The target is Methyltransf_11 from Planctomycetia, possibly one domain of a larger protein.

Target sequence: MVAQLLLNLGGEGEIPGVINQQGQWVLAPGWRCSRDGRTFQDLVNDGHVFIICMNTQLPFPDASVDVVYTNGVPIDRNSLLGPGVQSSEIKRILKSGGLWIADYGAVTWTKP

Starting nanobody, numbered sequentially along the chain: EVQLVESGGGLVQAGGSLRLSCVASGINSKNLNAAWYRQPPGNERDWVATIILEFKLVADSVKGRFTVSRDNAKNTLYLQMNSLEPEDTATYYCWDLTRNIWGQGTLVTVSS

Predicted structure:
Amino acid sequence: MVAQLLLNLGGEGEIPGVINQQGQWVLAPGWRCSRDGRTFQDLVNDGHVFIICMNTQLPFPDASVDVVYTNGVPIDRNSLLGPGVQSSEIKRILKSGGLWIADYGAVTWTKP
Amino acid sequence: EVQLVESGGGLVQAGGSLRLSCVASGINSKNLNAAWYRQPPGNERDWVATIILEFKLVADSVKGRFTVSRDNAKNTLYLQMNSLEPEDTATYYCWDLTRNIWGQGTLVTVSS
């Protein structure tokens, strides 16, 4: 039995079985999930796993993650809420042969 | 209110071992997704280890020497540091990745 490490950058629980990464803005009292308006605490209480960390310094070693998802999030640019996802960090943390799956599966990139 | 308190730092000779503790209050350590970081004197804070769900990850520079673990009975996270080198000298911090909360740090000094 082999557990895969699945990371959803900017995730809101839309993918089962992943660790969702978010910026600290989700901790603000007024923040709501863009999909259905749930609070951050509601998402955590529903069983979704989250980590709060900077997009620029993901707390994972090189070549350690099996799959990275990015769904509708800014990449290599700032958002209104802060720095966007960094493609250099995605490429760093993915294992050789690991997958970057973007935009709900519309685009897939395999790390050499 | 969630608080993290590190302890176990001190002076140790190269080749020695230390175990750092991060006692969590306000939550169960079983639910704590956390990272260890270190800040060497005069340098930037570096990622050392991450514990998220069942995943235990360490930086390449400490792989084989450092391990991260939990003791749910003591509500404590640990960083076991073996085969210490002078380059491991730093202030070590525990970071709650879900709540974006840091401890105050514990100083480790490794002498030649």

All structures and outcomes here are model predictions, and none has been checked by experiment.

Q: The starting nanobody is the first template. What happens when its CDR2 receives I52P and F55Q?

A: Computed binding goes down sharply. In the template, the binder's I52 rests against target I19, I51 and F60, and its F55 against target A3, Q4, L5 and I19. The variant cannot be placed reliably. Proline restricts the backbone and glutamine is polar, so either could disrupt this largely hydrophobic patch.

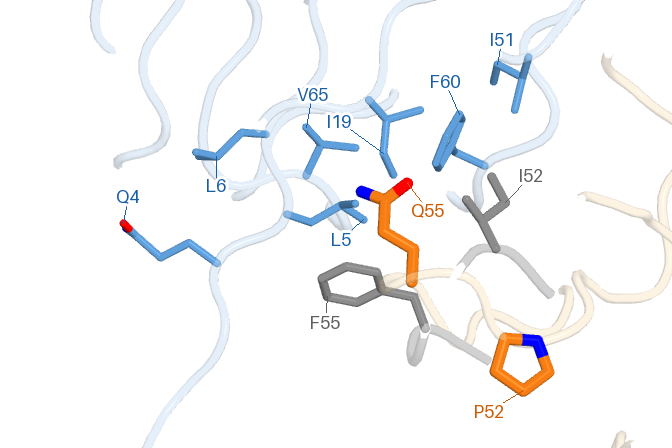
F55Q and I52P laid onto the earlier pose near target L5, I19, I51 and F60, with old side chains gray, new ones orange and target residues blue. Dashes in these pictures mark polar contacts in a single prediction; the description keeps to bonds found in a majority of the models.

Q: How do T50I and F55L, both in CDR2, compare with the template?

A: They underperform badly in silico, leaving the binding mode uncertain. Isoleucine lacks the hydroxyl with which the binder's T50 can hydrogen-bond to the backbone of target P59, while leucine replaces an aromatic ring. This trial cannot separate the two effects.

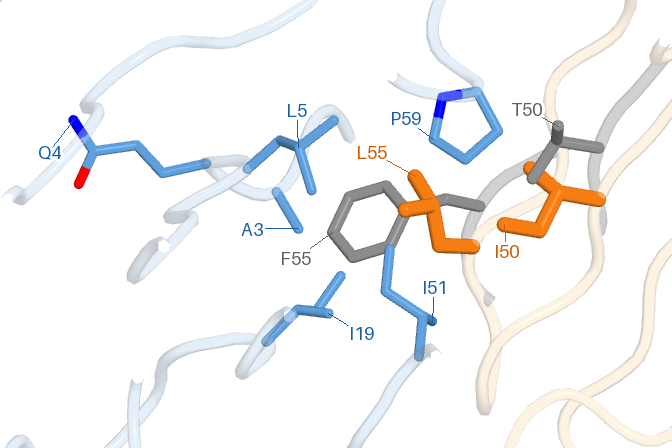
F55L and T50I with target A3, Q4, L5, I19 and P59.

Q: What comes of V58I in CDR2 together with T98W in CDR3?

A: Computed binding drops steeply, and no dependable complex emerges. In the template, the binder's V58 only grazes target P61, whereas its T98 hydrogen-bonds to the backbone of target F50. A bulky tryptophan may be unable to preserve that close approach.

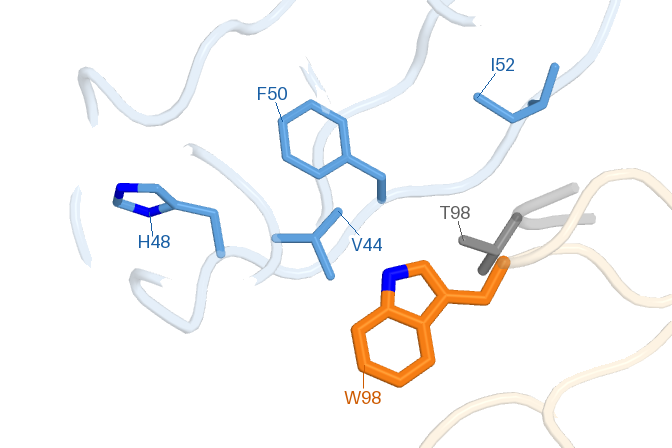
T98W with target V44, H48, F50 and I52.

Q: Suppose the binder takes two tyrosines in CDR2, F55Y and L57Y?

A: The variant falls far short of the template in silico, with no trustworthy placement. Position 55 gains a hydroxyl, and the leucine that lay against target F60 and P61 becomes a larger ring. Added polarity or bulk could be responsible.

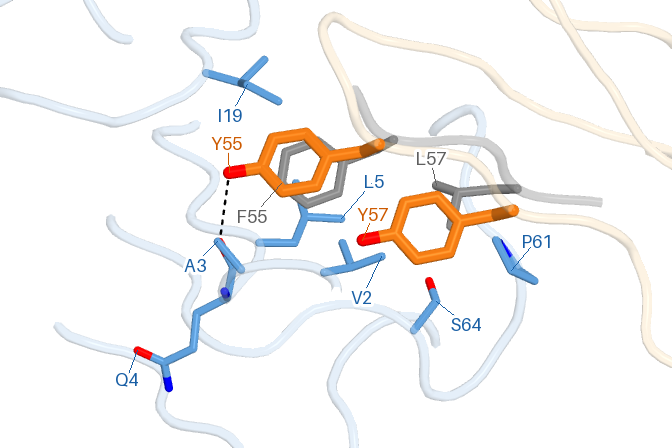
F55Y and L57Y with target A3, Q4, L5, I19, P61 and S64.

Q: What does F55V do alone?

A: Computed binding goes down a long way, and the model cannot settle on an arrangement. Valine is hydrophobic but short, probably too short to span target A3, Q4, L5 and I19 as the phenyl ring does.

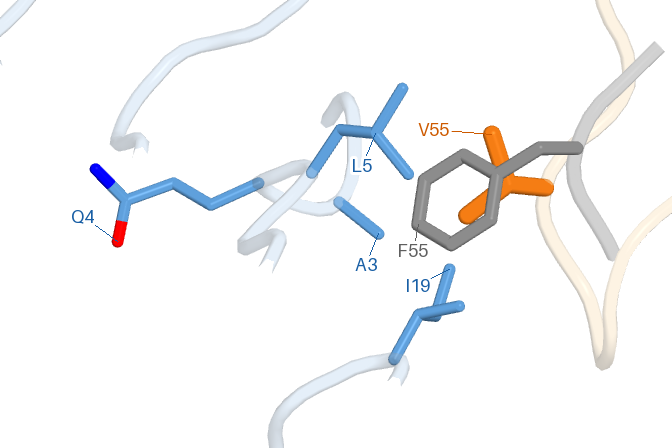
F55V with target A3, Q4, L5 and I19.

Q: And F55L alone?

A: It too underperforms heavily in silico, without a reliable pose. Leucine is closer to phenylalanine in size, so the result suggests that this patch needs the broad, flat ring. F55L is also enough to account for the second trial's loss, which leaves T50I unjudged.

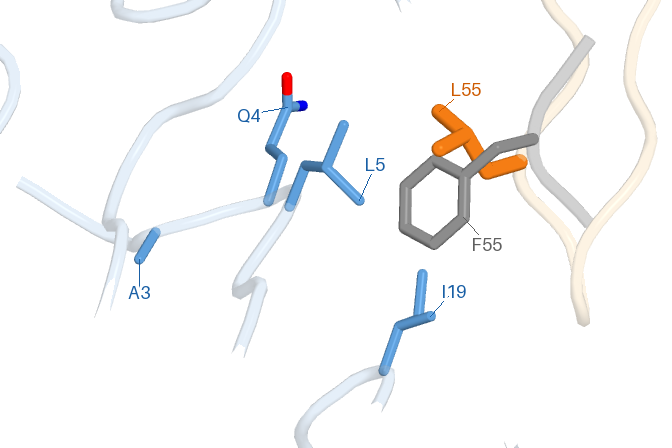
F55L with target A3, Q4, L5 and I19.

Q: How does the binder fare with L57W in CDR2 and N100V in CDR3?

A: Computed binding goes down. W57 keeps target F60 and P61 and reaches L5 and S64. V100 gives up asparagine's hydrogen bond to target Q24 and lies against target L27 and I52, while the binder's T98 picks up target F40. However, the binder's framework W47 loses its hold on target P59, F60 and P61. One reading is that the new tryptophan displaces it, at a cost greater than the gains.

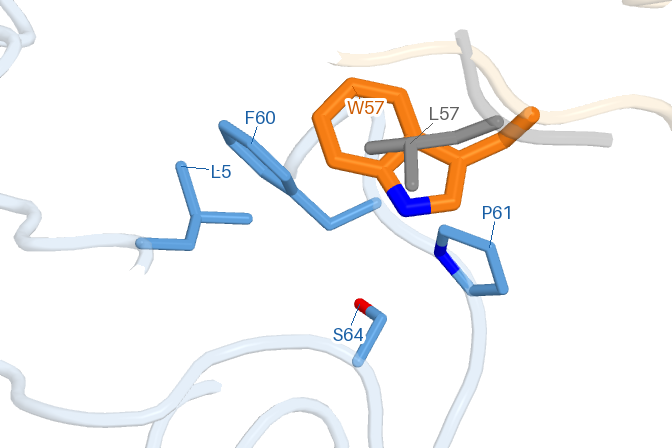
L57W with target L5, F60, P61 and S64.

Q: What if V58I is paired with R99Q in CDR3?

A: The pair underperforms in silico. Before and after, binder position 58 merely brushes target P61, and position 99 brushes target L27. The binder's L57 gains target L5 and its W95 gains target C53, so contacts do not explain the decline. Because a pose survives with V58I here, T98W is the likelier cause of the third trial's collapse.

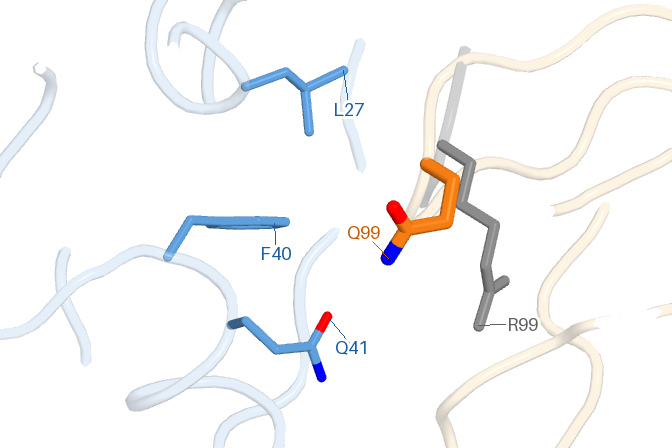
R99Q with target L27, F40 and Q41.

Q: What follows from N33M in CDR1 and I52R in CDR2?

A: A large fall in computed binding follows, with the complex left unresolved. The binder's N33 has only marginal contact with target V49 and F50. Arginine at 52 would bring a charge among target I19, I51 and F60, a plausible but unproven cause.

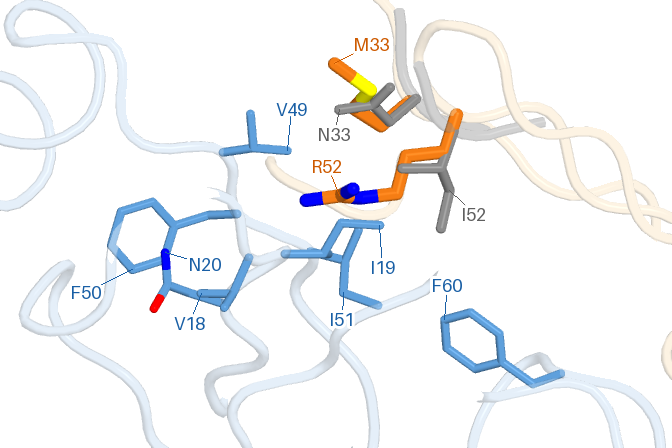
I52R and N33M laid onto the earlier pose near target I19, V49, F50, I51 and F60.

Q: Does L57V, made alone in CDR2, change anything?

A: Yes, it strongly underperforms in silico, and its position on the target is uncertain. Valine is shorter and branches next to the backbone, so it may fail to reach target F60 and P61. With the larger residues tried earlier, this suggests that leucine's size and shape suit the site.

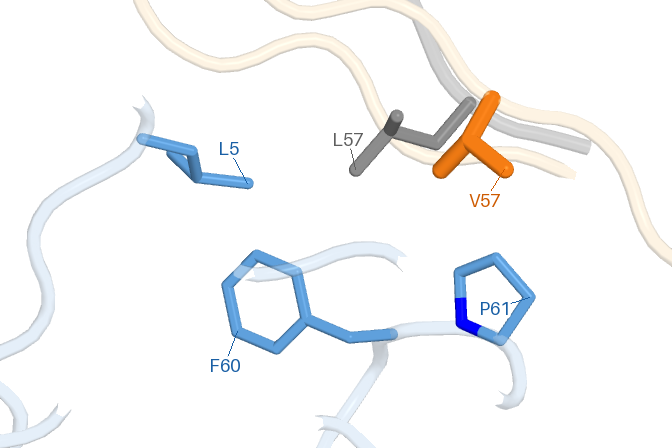
L57V with target L5, F60 and P61.

Q: What is the effect of N33Y in CDR1 with L97F in CDR3?

A: Computed binding goes down greatly, and no credible pose remains. In the template, the binder's L97 sits against target I51 and makes a backbone-to-backbone hydrogen bond with target I52. That bond needs the chains close together, and either new ring could wedge them apart.

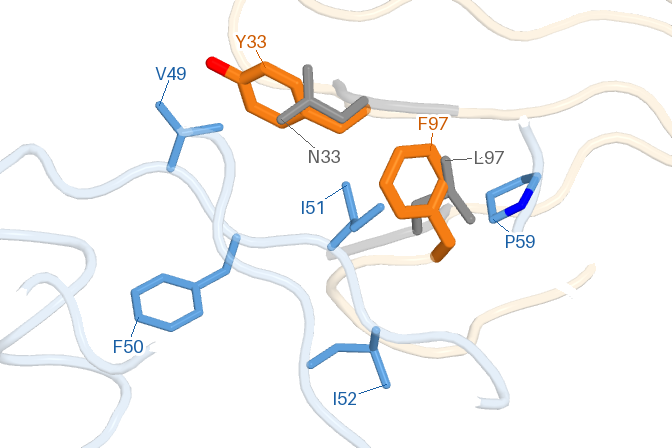
L97F and N33Y laid onto the earlier pose near target V49, F50, I51, I52 and P59.

Q: Where do T50V and E54L, both in CDR2, leave the design?

A: It outperforms the template in silico and replaces it. V50 matches threonine's shape and exchanges the hydrogen bond to target P59 for nonpolar contact with that proline. Position 54 loses its faint contact with target A3. In the binder's framework, D46 now hydrogen-bonds to target Q57, and D60 to the backbone of target D62. The nanobody may be seated better along this loop, though neither replacement is tested alone.

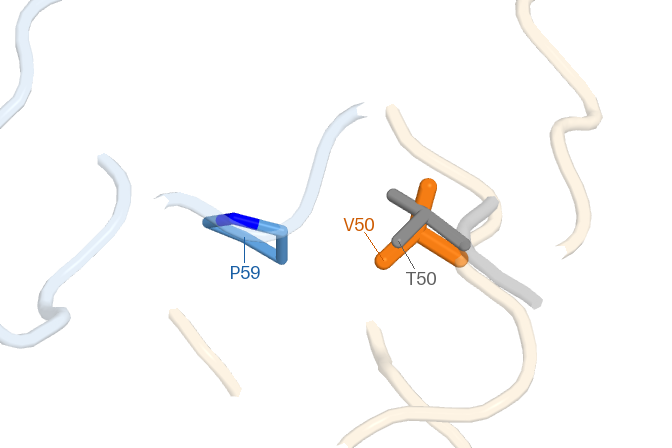
T50V with target P59.

Q: On this template, what do I52V and V58Y in CDR2 bring?

A: Computed binding goes down markedly. The binder's shorter V52 keeps target I19 and I51 but loses F60, and Y58 still only skims target P61. The binder's T98 gains target V44, but the new hydrogen bonds from D46 and D60 disappear. Isoleucine's extra carbon may help secure the target loop, although the tyrosine could share the blame.

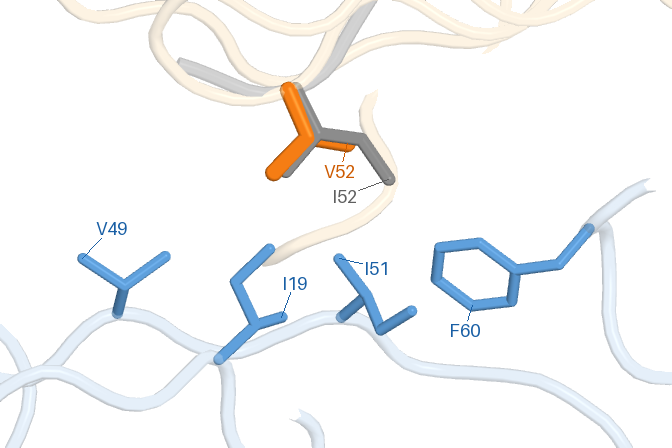
I52V with target I19, V49, I51 and F60.

Q: What does N100L do by itself in CDR3?

A: Computed binding goes up, and the replacement joins the template. The binder's N100 had been hydrogen-bonding to target Q24 while lying against target Q24, L27 and I52. Leucine loses the bond and keeps the same neighbours. A nonpolar side chain appears to suit this mostly hydrophobic spot well enough to repay that loss.

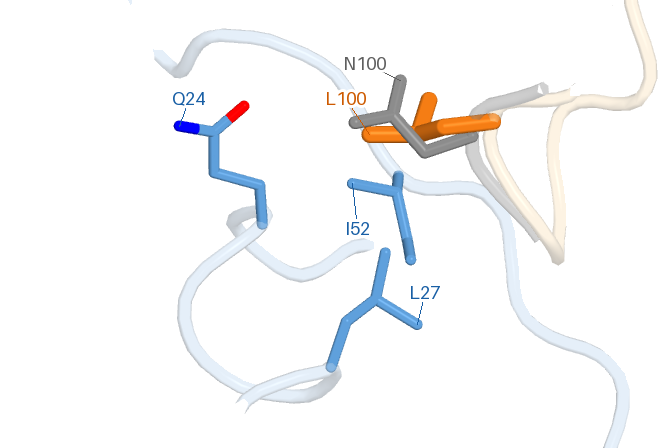
N100L with target Q24, L27 and I52.

Q: How do L53D and V58M in CDR2 perform?

A: They underperform by a wide margin in silico. D53 still meets target V49, but sets a charge where leucine offered a matching nonpolar surface, probably at a cost in shedding water. M58 stays peripheral to target P61. The binder's L57 gains target L5, while its D60 loses the hydrogen bond to target D62. Neither replacement can be singled out.

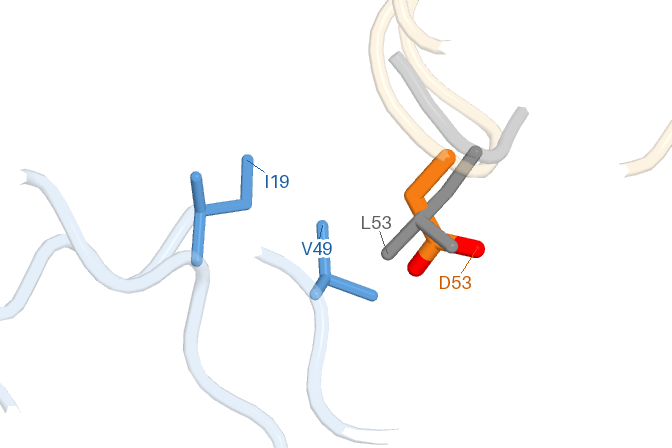
L53D with target I19 and V49.

Q: What happens with S29V in CDR1 and L54E in CDR2?

A: Computed binding goes up, and both enter the template. Binder position 29 has no lasting target contact before or after, and the restored E54 just brushes target A3, so contacts do not explain the gain. The reversal hints that T50V mattered more than E54L in their shared trial.

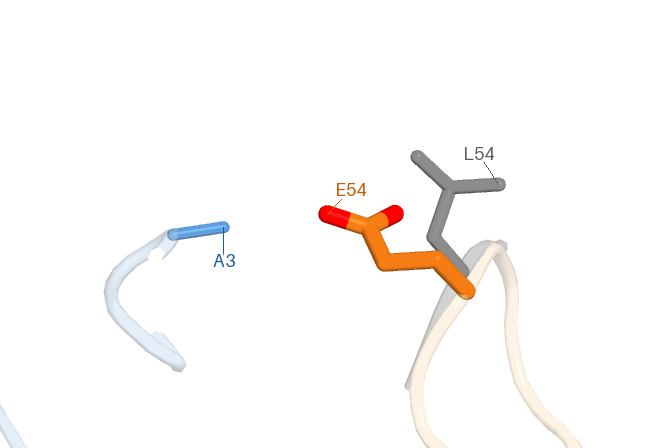
L54E with target A3.

This last template is the best design overall. It carries S29V, T50V and N100L, far outperforms the starting nanobody in silico, and has a confidently modelled interface.

Final sequence: EVQLVESGGGLVQAGGSLRLSCVASGINVKNLNAAWYRQPPGNERDWVAVIILEFKLVADSVKGRFTVSRDNAKNTLYLQMNSLEPEDTATYYCWDLTRLIWGQGTLVTVSS

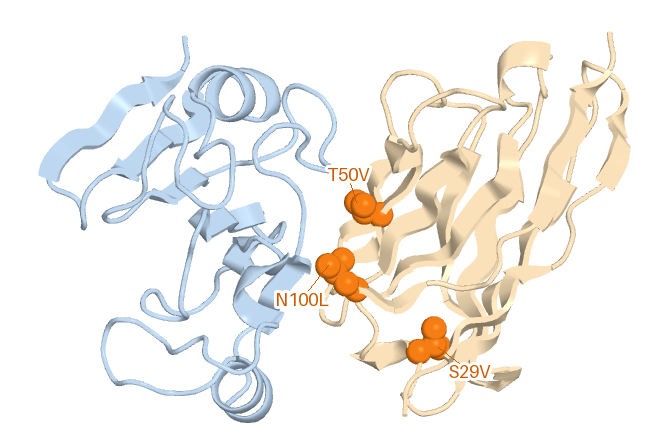
The whole final complex, with the target pale blue, the binder pale orange and side chains that differ from the start as orange spheres.

For this target, the predictions favor closely fitted hydrophobic side chains supported by hydrogen bonds. In the binder's CDR2, they favor phenylalanine at 55 over target A3, Q4, L5 and I19, and leucine at 57 against target F60 and P61. Less directly, they support isoleucine at 52 among target I19, I51 and F60, leucine at 53 by target I19 and V49, and valine at 50 on target P59. The binder's framework completes this side, with W47 on target P59 to P61, and D46 and D60 bonding to target Q57 and the D62 backbone, despite the like charges of D60 and D62.

In CDR3, the predictions favor keeping L97 and T98, which hydrogen-bond to the backbone of target I52 and F50 respectively. They also favor leucine over asparagine at 100, beside target Q24, L27 and I52.

The clearest thing to avoid is shrinking the binder's F55 or L57. Paired trials also caution against charge at 52 or 53, proline or valine at 52, and large rings at 57, 97 or 98. Extra contacts do not by themselves raise computed binding, and a hydrogen bond can be worth trading for a better nonpolar fit.